The target is holo-[acyl-carrier-protein] synthase from an actinomycete, an enzyme that transfers the phosphopantetheine arm of coenzyme A onto acyl carrier protein. The sequence shown may be one domain of it.

Target sequence: MIPVAVGTDVVEVDRIRRALDRTPTLEARVFTSDEIAYCRAAREPWQRFAARWAAKEAVIKCLGGGLPGLDPHGIEVAHLADGAPTVRLSGDVRRRAEERGIERWLVSLSHERTVATATAIALAAM

The binder is a nanobody, numbered straight along its chain rather than by an antibody scheme.

Starting binder: QVQLQESGGGVVGPGGSLRLACAFSGRTSSLADIAWFRQTPGEERDFVAAILLRNGRTSYGDFVEGRFTITRDNAKNTVNLQMNFLKPEDTADYYCAAASISNRAGEYQYWGQGTQVTVSS

Co-folded model of the target and the binder:
């Protein structure tokens, strides 16, 4: 398998908190039920939401960047048994990745009090 | 594009009921949710209720206090707002709005013209 795209994103935690507070439907629009449960299990969930937001943006950048019609809900950040992050794609996002020959994803998320970042690498068969 | 048309507004006494409808048409497969807002002259718009088109999950503004119910009629591309136990404070212009599936900023891109609800003394 070879890397065919890389995306990264940086987002302010407070911007995500304010957006979610301001627009009641945004949380469920962007995040899956499992993602919401994971984020809300933390005493301060906003860093977890911001990191997942950055991961979804990083994946979108791998798929051609900022294109209208890509649904961030279709990019789910999940965890492997050892706790490492991974992404699962669904819907139109999955179809877009398949059209580009993408078979696997590597993702890394990090955050501090005020900033979250993520990197995504798309892998295709040789 | 998407067009939204509200209907069902009118005048009702305190404690009465009204049912608002929002018909949406055009490129509707690209929509994430439909919402109702209300506005009185000189004030900011207030969020009333919303429904996600993907799964029917609903949200309500705090002032609703269980009095309103938002529902979707899949066959007619219509979202309804059943308003019960209306108070004079509910008097406002009611707007239907829609957000696209790719909208990550929390904005509503499409707006109807509004329908007036008046709860008379």

Every structure and every binding effect described here comes from calculation; none has been measured at the bench.

The site on the target combines three stretches. One runs from R22 to V30 and carries polar threonines, the small A28 and the positively charged R29. The second is a helix face with W53, K56, E57, I60 and K61, where greasy and charged side chains alternate. The third is the loop from L67 to D71, leading into P72 and H73. In the starting model, binder D33 pairs with target R29, binder R104 pairs with target E57, and binder R54 reaches A28 and H73. The starting design is the first parent.

## Trial 1: Y108S

The swap is Y108S, in CDR3. In the parent, binder Y108 hydrogen-bonds to target T25.

Predicted affinity falls. S108 makes no lasting contact with the target, and the whole binder shifts in the model: D33 loses its hydrogen bond to T25, L52 leaves R29, and R54 loses its hydrogen bond to H73, while F47 gains contact with T25. Serine is polar too, but much smaller than tyrosine, so it probably cannot fill the same space. The parent stays.

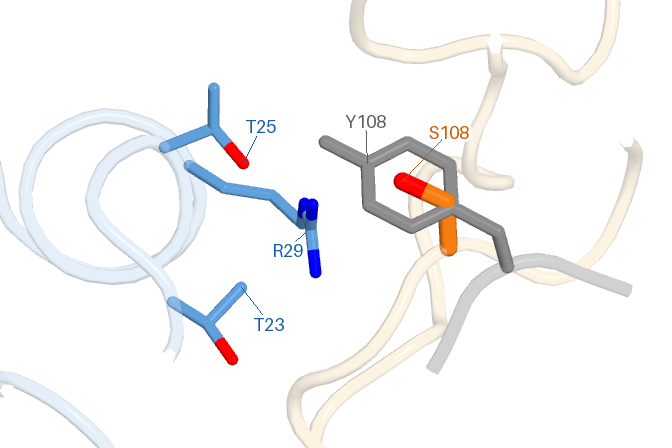
Close-up of Y108S near target T23, T25 and R29, with the old side chain in gray, the new one in orange and the target's residues in blue. These views use one predicted model apiece and draw its polar contacts as dashes; the text follows the consensus of the predictions, so the two can differ.

## Trial 2: S59G + G106S

Two swaps come together: S59G in CDR2 and G106S in CDR3. Binder S59 only grazes target P24 and T25, while the backbone of G106 hydrogen-bonds to T23.

The pair leaves predicted binding about level with the parent, which is kept. G59 grazes the same two residues, and S106 has no stable contact. Elsewhere, A50 now meets T25, and Y108 trades its hydrogen bond to T25 for contact with T23. These small gains and losses may roughly cancel, though the pair cannot be separated.

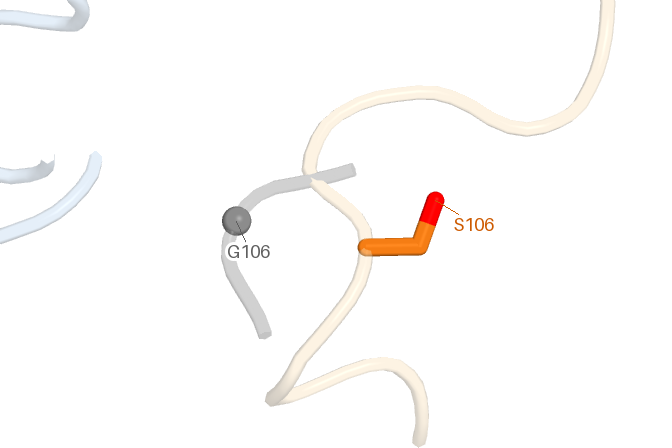
Close-up of G106S, with the old binder laid onto the new pose and no target residue near enough to be drawn.

## Trial 3: L52I + N103L + G106T

Three swaps arrive at once. L52, in CDR2, lies against target A28 and R29. In CDR3, N103 and G106 use their backbones to hydrogen-bond to R29 and T23 respectively.

The trio outperforms the parent in silico and becomes the new parent. I52 keeps its predecessor's contacts. L103 settles among V30, W53, K56, E57 and P72, and T106 rests against L26 and W53 while its backbone hydrogen-bonds to R29. R104 gives up its packing against W53 and E57. The likeliest reason is the added nonpolar contact around W53, but the trial does not show which swap matters most.

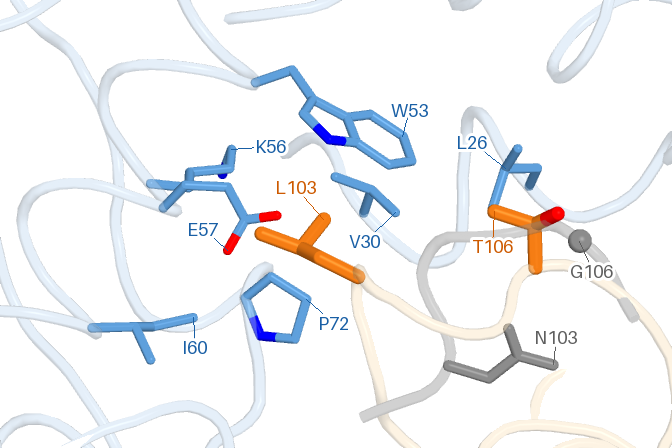
Close-up of N103L and G106T near target L26, V30, W53 and P72, with the old binder laid onto the new pose.

## Trial 4: R54Y + R57Y

Both swaps are in CDR2. In the current parent, binder R54 forms a salt bridge with target D71, hydrogen-bonds to H73 and to the backbone of R29, and lies against H73. R57 sits at the fringe of the target's A28 and S33.

Predicted affinity falls steeply, so the parent is unchanged. Y57 does make contact with A28, but Y54 is left with only a marginal approach to D71. Tyrosine carries no positive charge to pair with D71, which probably accounts for much of the loss, although the two swaps are not tested apart here.

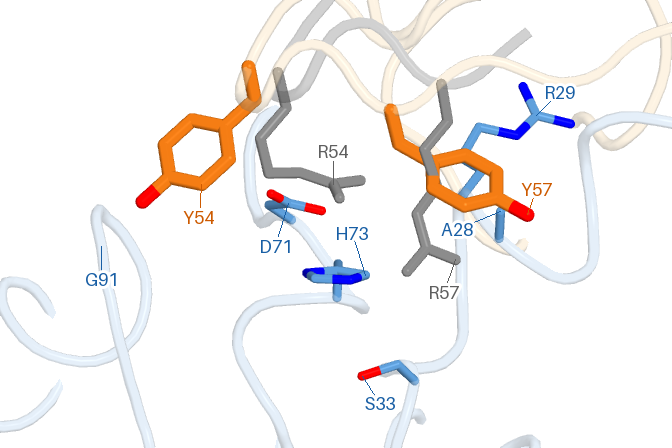
Close-up of R54Y and R57Y near target A28, R29, D71 and H73.

## Trial 5: R54H

R54H stands alone, replacing the same arginine with its links to target D71, H73 and the backbone of R29.

The swap is predicted to impair binding severely, and the parent is retained. H54 still hydrogen-bonds to D71 and lies against it, but the other links are gone. R57 turns to H73 and F47 touches T25, without making up the difference. Histidine is shorter than arginine and mostly uncharged at neutral pH, so it is probably a weaker partner for an acidic residue.

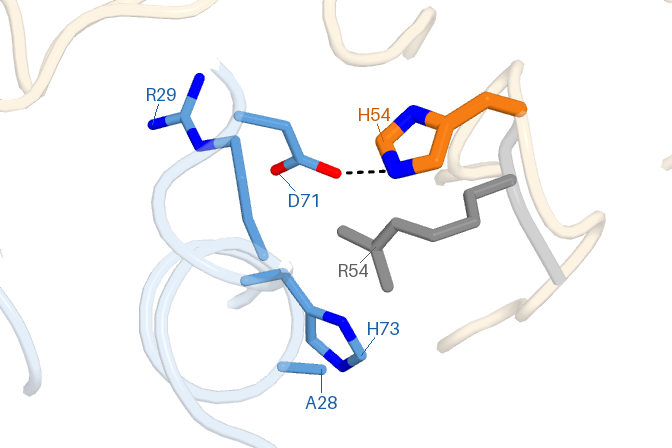
Close-up of R54H near target A28, R29, D71 and H73.

## Trial 6: S100M + L103K + T106S

This trial makes three CDR3 swaps. S100 is only marginally near target R29. L103 occupies the patch formed by V30, W53, K56, E57 and P72, and T106 contacts L26 and W53 while its backbone hydrogen-bonds to R29.

The combination underperforms the parent by a wide margin in silico and is not carried forward. The model gives no dependable placement for the altered binder, so new contacts cannot be read. A charged lysine in place of L103 suits a largely nonpolar patch poorly, and target K56 is also positive; that is a plausible contributor, not an isolated cause.

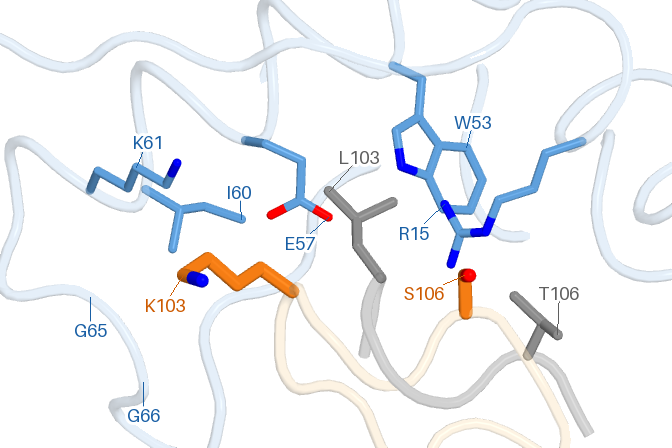
Close-up of L103K and T106S, with target W53, E57, I60 and K61 among the residues drawn.

## Trial 7: L103G

Now L103 changes alone, to glycine. The leucine's neighbors on the target are V30, W53, K56, E57 and P72.

Predicted affinity drops sharply, and the parent holds its place. The model no longer settles on a reliable arrangement, so the fate of each contact is uncertain. Glycine has no side chain with which to cover the patch, and this single swap suggests that the leucine side chain itself matters.

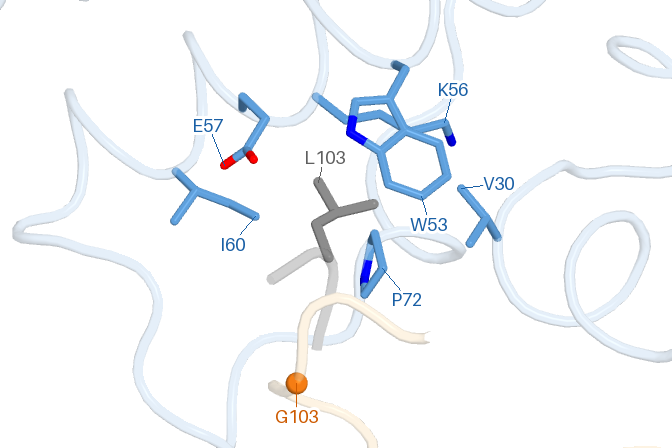
Close-up of L103G near target V30, W53, E57 and P72, with the variant laid onto the earlier design's pose.

## Trial 8: R54W + L103I

One swap falls in each of two loops. R54 holds target D71, H73 and the backbone of R29; L103 covers the patch around W53.

Together they are predicted to impair binding greatly, leaving the parent in place. The binding arrangement is again too uncertain to assign contacts to W54 or I103. Tryptophan is large and aromatic but lacks arginine's charge, so losing the pairing with D71 is a reasonable suspect. Whether isoleucine alone would be tolerated at position 103 remains open.

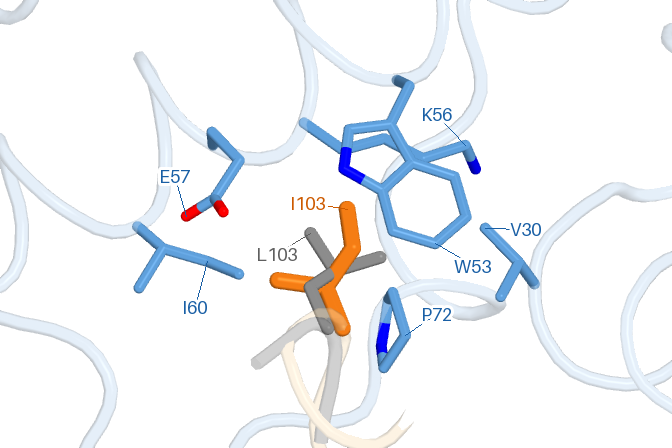
Close-up of L103I near target V30, W53, E57 and P72.

## Trial 9: Y108R

The single swap is Y108R. In this parent, Y108 lies against target T23 and hydrogen-bonds to T25.

Predicted affinity falls, and the parent remains. R108 still hydrogen-bonds to T25 and adds a hydrogen bond to the backbone of P24. D33 packs against R29 and I52 reaches T25, while A50 loses T25. More hydrogen bonding therefore does not rescue the swap. Arginine, like the serine tried earlier, lacks tyrosine's aromatic ring, which may be what this spot favors.

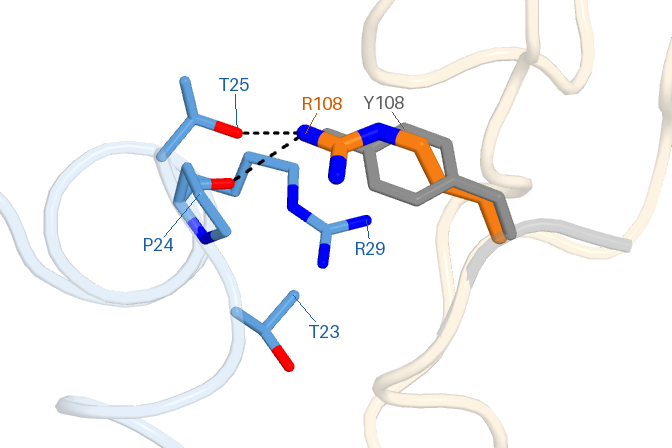
Close-up of Y108R near target T23, P24, T25 and R29.

## Trial 10: S100L + A105L

Two small CDR3 residues become leucine. Both S100 and A105 sit at the margin of target R29, with little real contact.

The pair is predicted to improve binding and becomes the parent. L105 now rests against L67, whereas L100 remains peripheral to R29; A50 loses its contact with T25. A nonpolar side chain meeting target L67 is a sensible explanation, though the benefit belongs to the pair and cannot be divided.

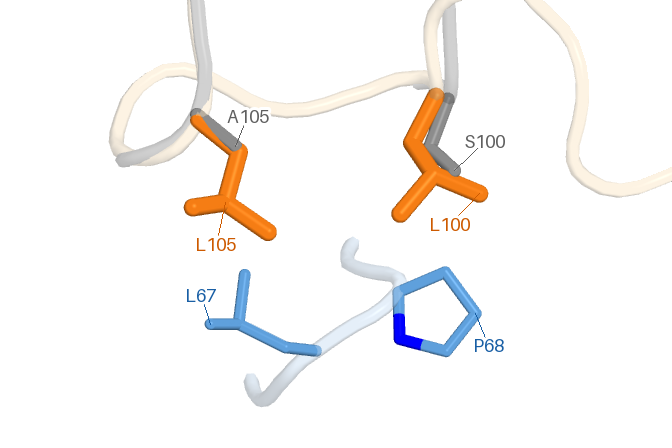
Close-up of S100L and A105L near target L67 and P68.

## Trial 11: R57H

R57H changes one CDR2 residue. The arginine lies against target A28.

Predicted affinity rises, and this design becomes the parent. H57 keeps the contact with A28. Around it, I52 regains R29, L100 reaches P68, and R104 touches L67. Those distant gains accompany the improvement, but the contacts at position 57 itself do not explain it.

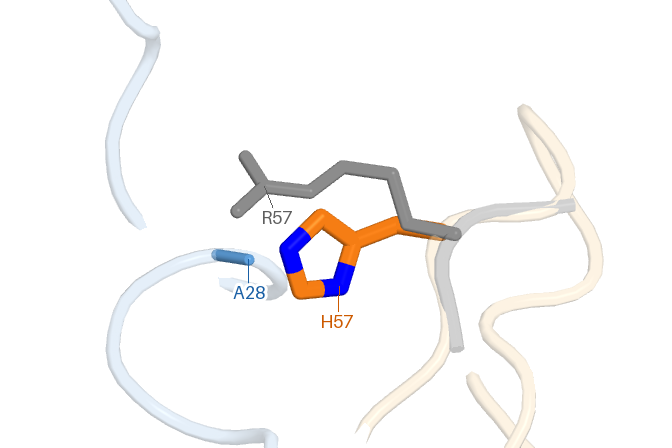
Close-up of R57H beside target A28.

## Trial 12: A32D + R54L

A32D is in CDR1 and R54L in CDR2. A32 rests against target R29, and R54 keeps its salt bridge to D71 and its links to H73 and the backbone of R29.

This pair fares far worse than the parent in silico and is dropped. No trustworthy arrangement emerges, so neither new residue can be given contacts. Leucine cannot pair with D71 by charge, which probably hurts. The effect of aspartate at position 32 cannot be separated.

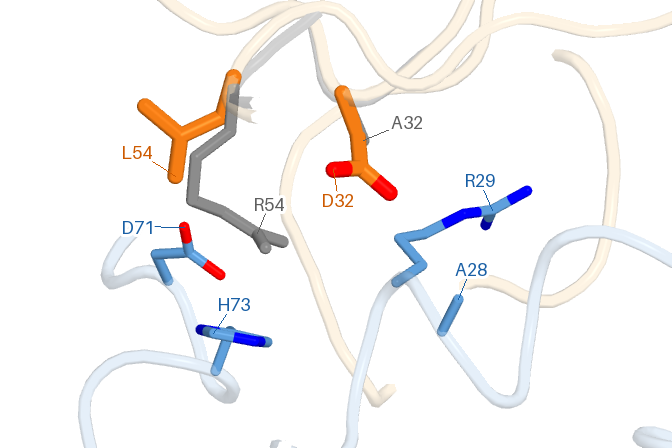
Close-up of A32D and R54L near target A28, R29, D71 and H73, with the variant laid onto the earlier design's pose.

## Trial 13: R54K + L100F

R54K preserves positive charge, and L100F enlarges a nonpolar side chain. The old arginine contacts target D71, H73 and the backbone of R29; the old leucine contacts P68.

Predicted affinity falls by a large margin, so the parent stands. K54 keeps the salt bridge with D71 but not the other links, and F100 still meets P68. Charge alone may not be enough at position 54, where arginine can also form several hydrogen bonds. The phenylalanine's share is unknown.

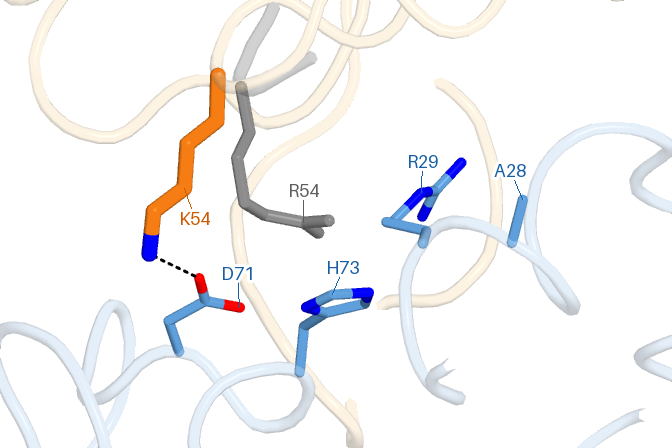
Close-up of R54K near target A28, R29, D71 and H73.

## Trial 14: R54Q

R54Q tests the position alone once more, against the same set of links to target D71, H73 and the backbone of R29.

It is predicted to impair binding badly, and the parent is kept. Q54 just reaches the edge of D71. R104 gains packing against E57 but leaves L67, L100 leaves P68, and E107 touches R22. Glutamine is polar but neutral, so it cannot replace the charge pairing with D71.

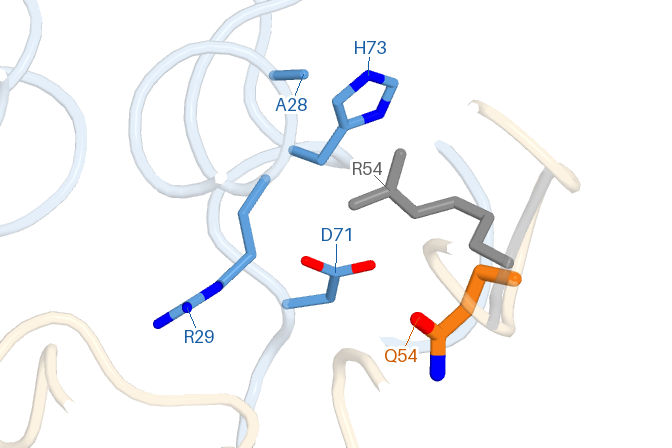
Close-up of R54Q near target A28, R29, D71 and H73.

## Trial 15: D33S + L100F + I101E

The last three swaps span CDR1 and CDR3. D33 forms a salt bridge with target R29 and hydrogen-bonds to T25; L100 rests against P68, and I101 against D71.

Predicted binding is much poorer than the parent's, which is retained. The modelled placement is unreliable, so no new contacts can be named. Serine removes the negative charge facing R29, and glutamate puts one near D71. Both changes look unfavorable, but their separate effects are unresolved.

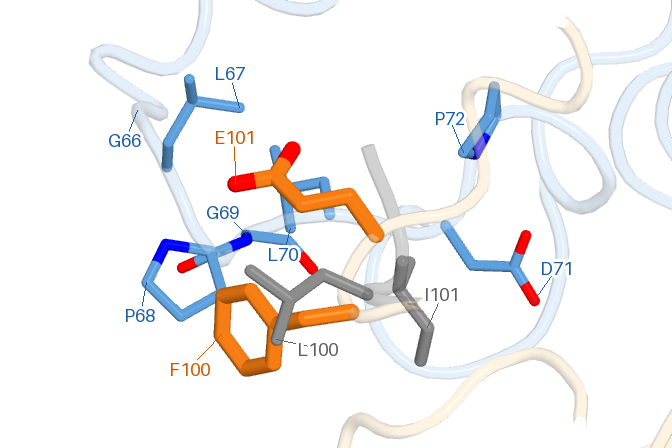
Close-up of L100F and I101E near target L67, P68 and D71, with the variant laid onto the earlier design's pose.

## The final design and what the target favors

The best design overall is the parent that emerges from trial 11, predicted to bind far better than the start. It carries L52I, R57H, S100L, N103L, A105L and G106T.

Final binder: QVQLQESGGGVVGPGGSLRLACAFSGRTSSLADIAWFRQTPGEERDFVAAIILRNGHTSYGDFVEGRFTITRDNAKNTVNLQMNFLKPEDTADYYCAAALISLRLTEYQYWGQGTQVTVSS

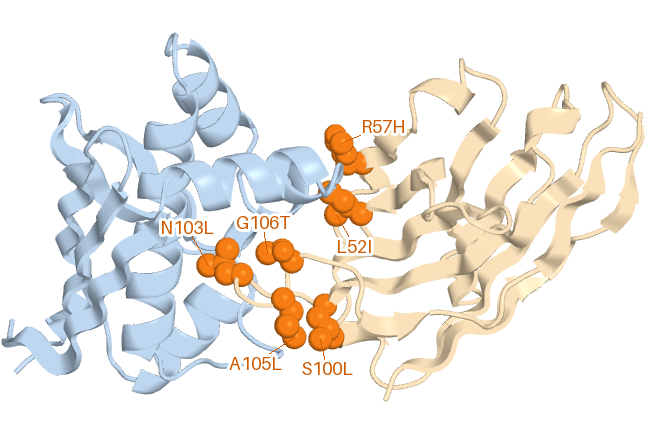
The whole final complex, with the target in pale blue, the binder in pale orange and the side chains that differ from the start as orange spheres.

The predictions favor arginine at binder position 54, where it joins target D71, H73 and the backbone of R29. Histidine and glutamine each fail there alone; tyrosine, tryptophan, leucine and lysine fail only in combinations, so their individual costs are less certain.

Position 103 favors a nonpolar side chain that covers V30, W53 and P72. Leucine serves in the best design, and glycine alone is strongly unfavorable. Lysine looks a poor choice, while isoleucine is unresolved. Next to it, T106 belongs to an improved trio, but its own contribution is not isolated.

At position 108, tyrosine is favored over serine and arginine beside T23 and T25. Leucines at 100 and 105 suit the L67 and P68 edge as a pair; phenylalanine at 100 appears only in losing combinations. Histidine at 57 is favored over arginine, for reasons the contacts leave unclear.

Charge matching is a sensible guide for the rest: a negative D33 facing R29, a positive R104 facing E57, and a negative E107 facing R22. Of these, only D33 is ever replaced, and never alone. What the predictions advise against is giving up R54 or emptying the patch under L103.